A binder for this site on an N-acyltransferase from an unclassified Caudoviricetes phage has to solve two chemical problems at once. The surface mixes hydrophobic side chains, which favor being covered, with arginines and lysines, which need water or polar partners.

Target sequence: MTIYHGHQAHGKAVMSSIQSAFSPVTMQVISREENGELYGGVIYENYTGAGGSLLAHVAGFRKNWLNRDMLYIMFDYPFKQLGCRAVFLQVASNNEASLRFAKSLGFKEYVVLEDVFPDADMILLKMKREECRFLNVKPRTVFSRRTDDGKAESTEAARL

The starting design is a 74-residue minibinder: MSEFFKKILERFDLDADPEDEEQMEETKAMLRAIFSEKLPDVEVPEPKEGESNEEFLKRFMEFAEKYKKELEKQ

Every structure and every effect on binding described here is computed, not measured. Each round mutates the reference, the best design so far, and is compared with it.

## Round 1: Arg32

The predicted verdict on Arg32 to Leu is an impaired binder. In the binder's second helix, Arg32 only grazes target Lys103 and Ser104. The variant cannot be placed confidently on the target, and such faint contacts do not explain why.

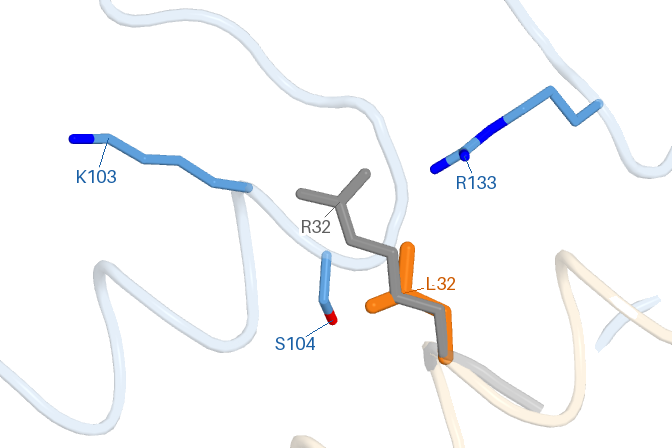
Arg32 to Leu, overlaid on the reference pose near target Lys103, Ser104 and Arg133, with the old side chain gray, the new one orange and target residues blue. Throughout, dashed lines are the polar contacts of just the one model drawn; the text follows the consensus of the predictions, so the two can differ.

## Round 2: Leu14 and Val42

The computed binding call for Leu14 to Asn with Val42 to Ile is a large loss. Both lie in binder loops, where Leu14 brushes target Arg68 and Val42 brushes target Arg100. No reliable pose emerges, and neither mutation can be blamed individually.

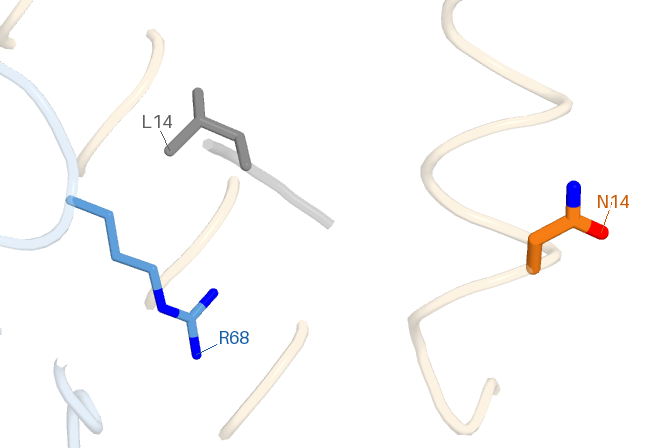
Leu14 to Asn, overlaid on the reference pose beside target Arg68.

## Round 3: Ala29

As a result of Ala29 to Gly, predicted affinity decreases. From the binder's second helix, Ala29 rests against target Arg133 and Phe134. Glycine removes that methyl group and tends to loosen helices, either of which could explain the variant's uncertain placement.

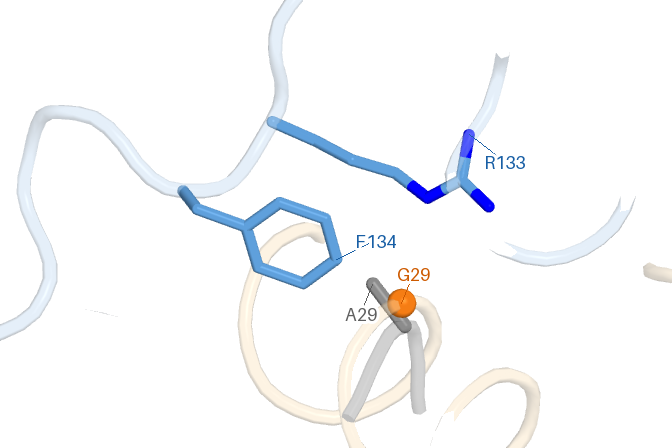
Ala29 to Gly, with target Arg133 and Phe134.

## Round 4: Asp13

The Asp13 to Trp variant is expected to bind far less strongly. Binder loop residue Asp13 lies against target Arg68 and forms a salt bridge with Arg140, though it is also near the like charge of Asp69. Tryptophan leaves no dependable pose, plausibly because a bulky neutral ring cannot replace a small anion between arginines.

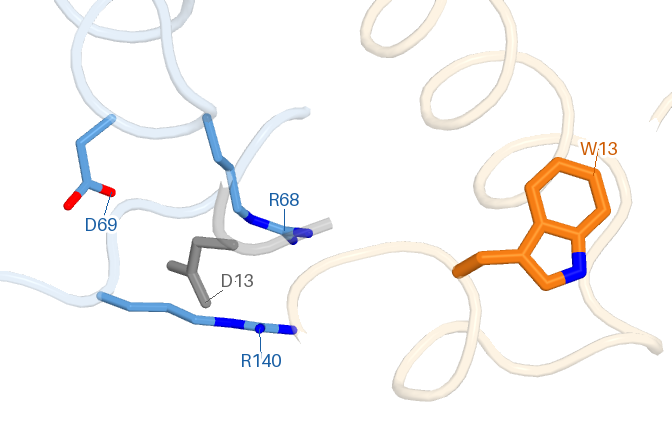
Asp13 to Trp, overlaid on the reference pose near target Arg68, Asp69 and Arg140.

## Round 5: Pro40

For Pro40 to Leu, the modelled verdict is a weaker binder. Pro40, in the loop after the binder's second helix, hydrogen-bonds through its backbone to target Arg100. With leucine the binding mode is uncertain, perhaps because proline's rigid ring holds that backbone in position.

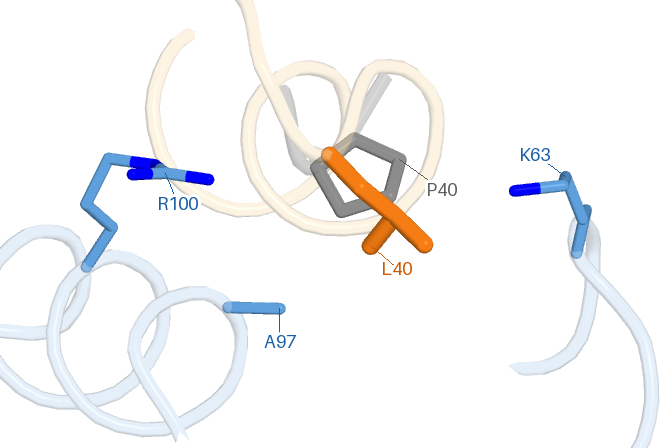
Pro40 to Leu, with target Lys63, Ala97 and Arg100.

## Round 6: Ala33

The predicted call for Ala33 to Tyr is a heavy loss. Ala33 sits on the binder's second helix, against target Leu71. The variant finds no convincing fit, suggesting that this hydrophobic spot lacks room for a phenol ring.

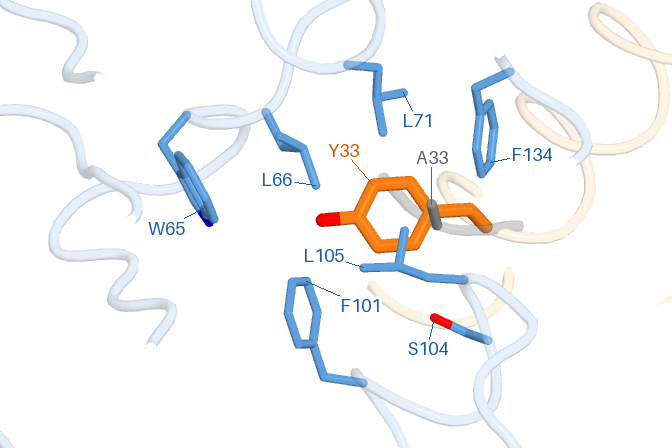
Ala33 to Tyr, with target residues including Leu66, Leu71, Phe101 and Phe134.

## Round 7: Glu26

With Glu26 to His, computed affinity falls sharply. Glu26, also in the binder's second helix, touches target Asn136 and Val137 and hydrogen-bonds to the Val137 backbone. The histidine variant has no trustworthy pose. Its shorter, mostly neutral side chain probably substitutes poorly for a carboxylate on this basic surface.

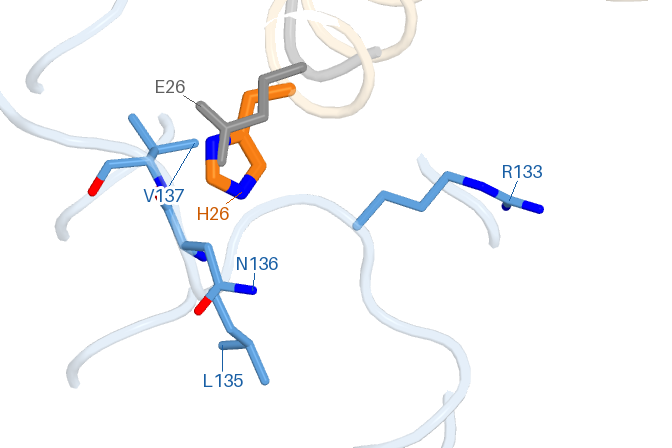
Glu26 to His, with target Arg133, Asn136 and Val137.

## Round 8: Leu14 and Ala29

The variant combining Leu14 to Gln with Ala29 to Tyr is predicted to bind much less strongly. In the reference, Leu14 skims target Arg68 and Ala29 meets target Arg133 and Phe134. The variant's placement is unresolved. A polar residue at 14, an oversized ring at 29, or both could be responsible.

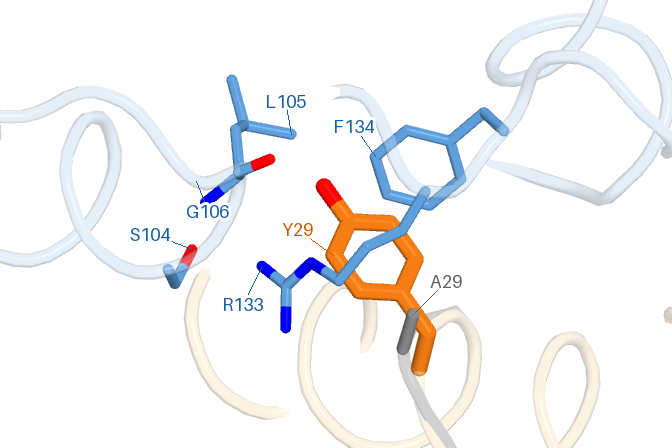
Ala29 to Tyr, overlaid on the reference pose near target Leu105, Arg133 and Phe134.

## Round 9: Phe12

The computed verdict on Phe12 to Leu is an improved binder. In the binder's first helix, Phe12 lies against target Asn64 and Asn67 and makes a backbone-to-backbone hydrogen bond with Arg68. Leucine keeps only the hydrogen bond.

Elsewhere, binder Ile34 reaches target Asn67 and binder Glu70 pairs with target Lys63, while binder Lys38 loses its hydrogen bond to target Asn64. A large nonpolar ring may suit this polar loop poorly, so that removing it lets the binder settle differently. This variant becomes the reference.

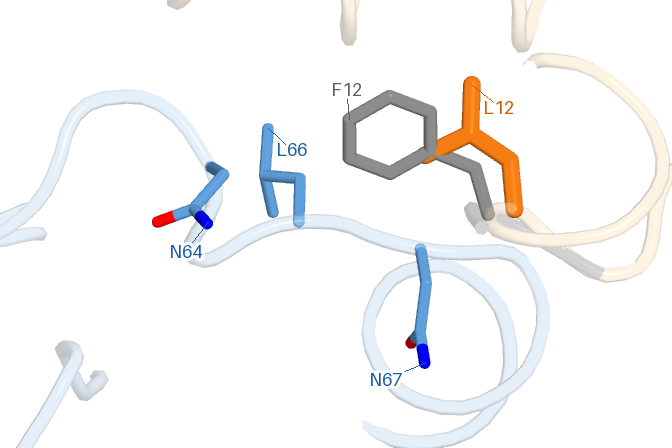
Phe12 to Leu, with target Asn64, Leu66 and Asn67.

## Round 10: Glu37 and Lys38

The modelled binding call for Glu37 to Phe with Lys38 to Met is a gain. In the binder's second helix, Glu37 contacts target Lys63, Trp65 and Phe101. Phenylalanine gives up a hydrogen bond to Trp65 but keeps all three neighbors and adds Gly60. Met38 lies against target Lys63 and Asn64, which Lys38 hardly reaches.

A ring plausibly suits the aromatic patch, and methionine removes a positive charge near Lys63, but their contributions cannot be separated here. Both mutations are carried forward.

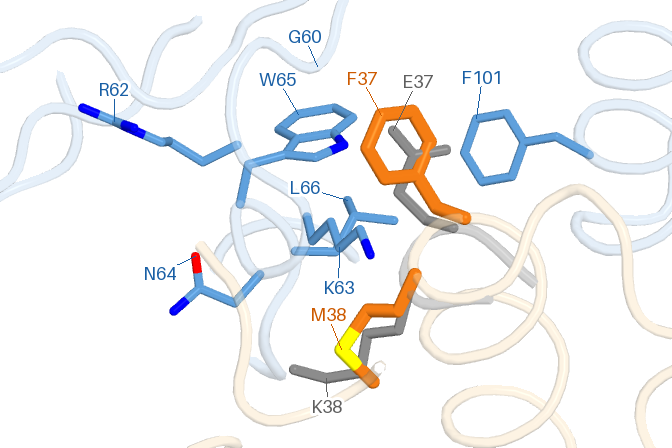
Glu37 to Phe and Lys38 to Met, with target Gly60, Lys63, Asn64, Trp65 and Phe101.

## Round 11: Phe37

As a result of Phe37 to Val, predicted affinity drops steeply. Valine retains target Lys63 and Phe101 and picks up Leu66, but loses Gly60 and Trp65. Binder Pro40 gains contact with target Lys63, while binder Arg32 leaves target Ser104. Valine appears too short to span the aromatic patch.

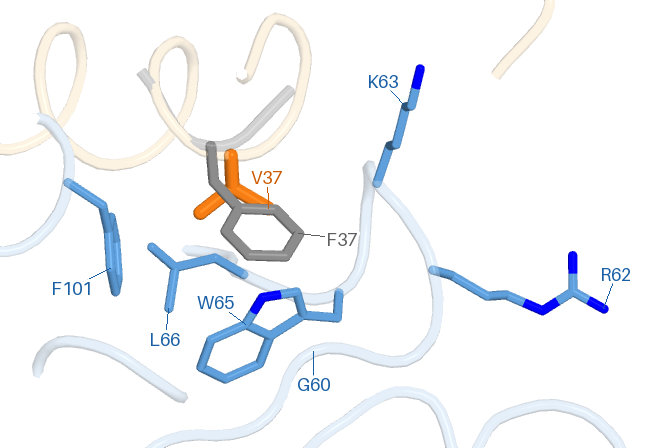
Phe37 to Val, with target Gly60, Lys63, Trp65, Leu66 and Phe101.

## Round 12: Asp13

The Asp13 to Gly variant is expected to bind far more weakly. In the current reference, Asp13 has a backbone hydrogen bond to target Arg68 as well as its salt bridge with Arg140. Glycine yields no credible pose. Since it adds no bulk, the lost carboxylate is a likely cause, possibly along with a floppier loop.

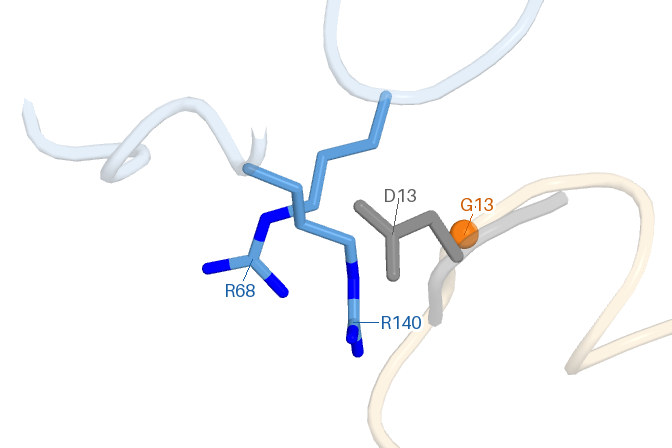
Asp13 to Gly, with target Arg68 and Arg140.

## Round 13: Leu14

For Leu14 to Val, the predicted verdict is a badly impaired binder. Leu14 now rests on target Arg68, whereas valine makes no consistent contact with the target. Binder Met30 also loses target Val137, and binder Arg32 loses target Ser104. Leucine's reach and shape seem to matter, which could also contribute to the losses in rounds 2 and 8.

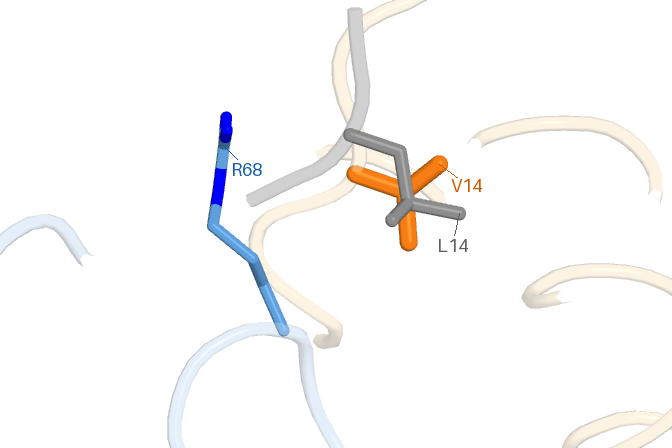
Leu14 to Val, with target Arg68.

## Round 14: Phe37

The computed call for Phe37 to Met is a large loss. Methionine still meets target Trp65 and Phe101, but not Gly60 or Lys63. Binder Leu12 loses its backbone hydrogen bond to target Arg68, and binder Arg32 again leaves target Ser104. Taken with valine, this suggests that hydrophobicity alone is insufficient and that the broad, flat ring matters.

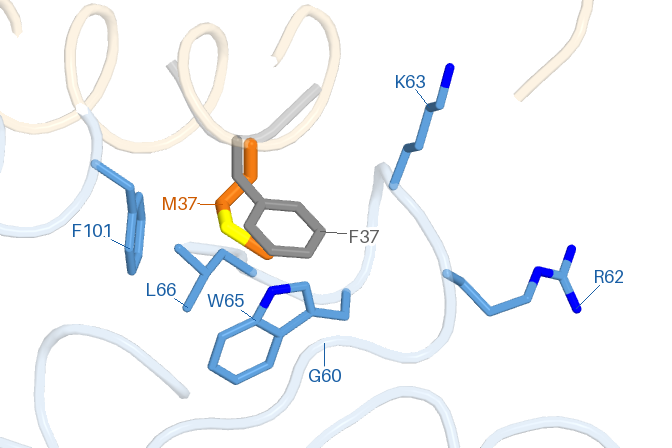
Phe37 to Met, with target Gly60, Lys63, Trp65 and Phe101.

## Round 15: Asp13

With Asp13 to Tyr, modelled affinity decreases greatly. Tyrosine cannot reproduce the salt bridge to target Arg140, and the variant has no well-defined pose. Tryptophan, glycine and tyrosine differ widely in size but all lack negative charge, pointing to charge as the shared deficit.

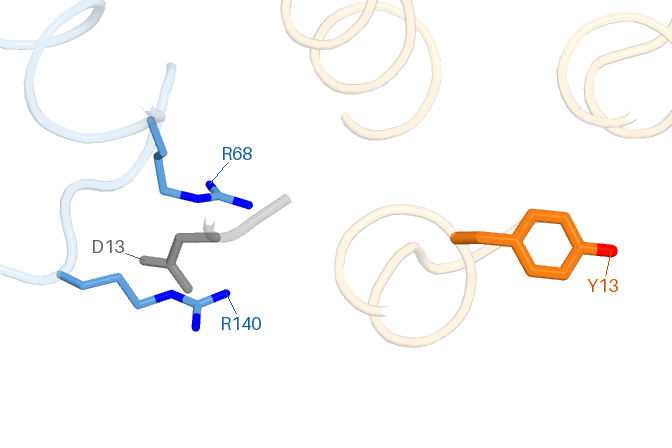
Asp13 to Tyr, overlaid on the reference pose near target Arg68 and Arg140.

## Round 16: Ala29

The Ala29 to Ile variant is predicted to bind more strongly. Isoleucine meets the same target residues, Arg133 and Phe134, with more nonpolar surface. Salt bridges appear from binder Glu22 to target Lys138 and from binder Glu26 to target Arg68, and the backbone of binder Met38 hydrogen-bonds to target Lys63.

A medium aliphatic group seems to fill space that glycine and alanine leave open. Tyrosine, tested only alongside another mutation, remains ambiguous. Ile29 joins the reference.

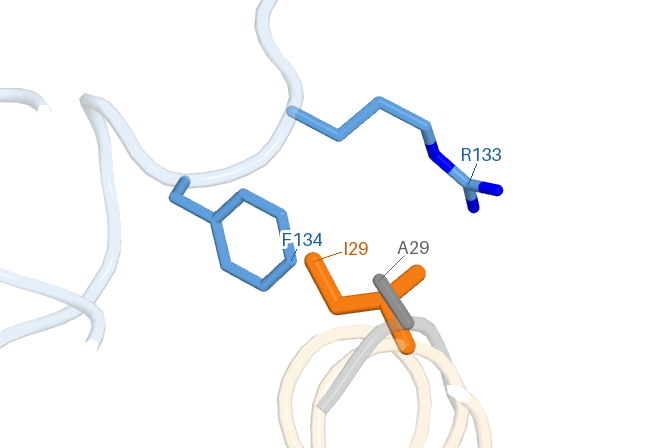
Ala29 to Ile, with target Arg133 and Phe134.

## Round 17: Leu12

The modelled verdict on Leu12 to His is an improved binder. Histidine preserves the backbone hydrogen bond with target Arg68 and restores contact with Asn67. Phenylalanine also touches Asn67, so the advantage may come from offering a smaller, polar ring to this asparagine-bearing loop. His12 is kept.

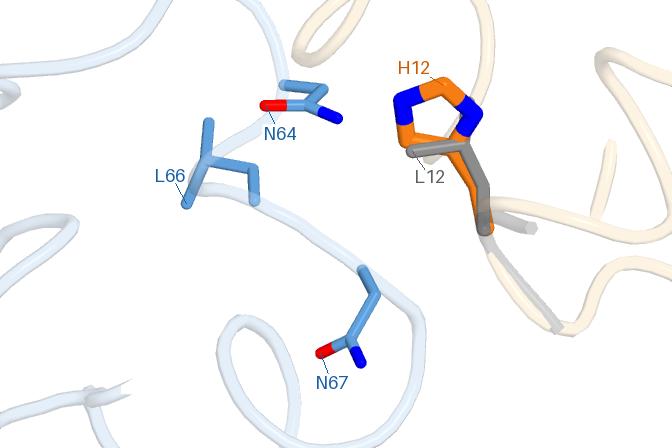
Leu12 to His, with target Asn64, Leu66 and Asn67.

## The resulting design

The best design carries Phe12 to His, Ala29 to Ile, Glu37 to Phe and Lys38 to Met. It has a confidently modelled interface and is predicted to bind far better than the starting design.

Final sequence: MSEFFKKILERHDLDADPEDEEQMEETKIMLRAIFSFMLPDVEVPEPKEGESNEEFLKRFMEFAEKYKKELEKQ

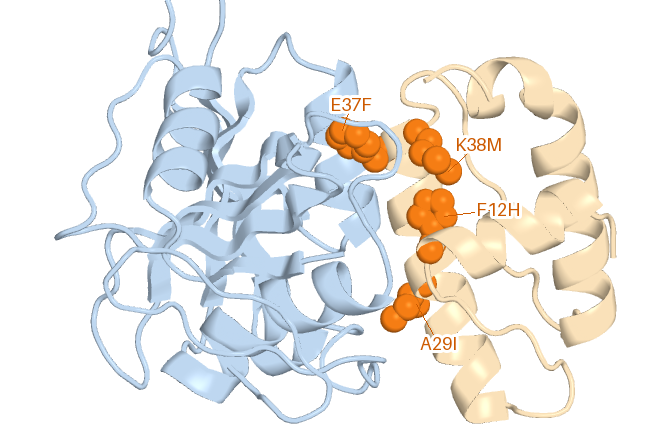
The whole final complex, with the target pale blue, the binder pale orange and side chains that differ from the start shown as orange spheres.

## What this target wants

The predictions favor a helix with a graded hydrophobic face. Phe37 covers target Trp65 and Phe101, Ile29 meets target Arg133 and Phe134, and small Ala33 sits on target Leu71. Binder Met30 and Ile34 also cover Leu71 and Met38 touches target Lys63, though none of these three is tested alone.

Around that face, the models favor acidic side chains. Binder Asp13 and Asp15 face target Arg68 and Arg140, while binder Glu22 and Glu26 pair with target Lys138, and Glu26 also with Arg68. Of these, Asp13 and Glu26 have support from mutations. Binder position 12 does best with histidine, its backbone bonded to target Arg68, and Leu14, Arg32 and Pro40 are worth retaining.

The predictions argue against removing the charge at 13 or 26, shortening Leu14, placing glycine at 29 or a large ring at 33, and exchanging the ring at 37 for valine or methionine.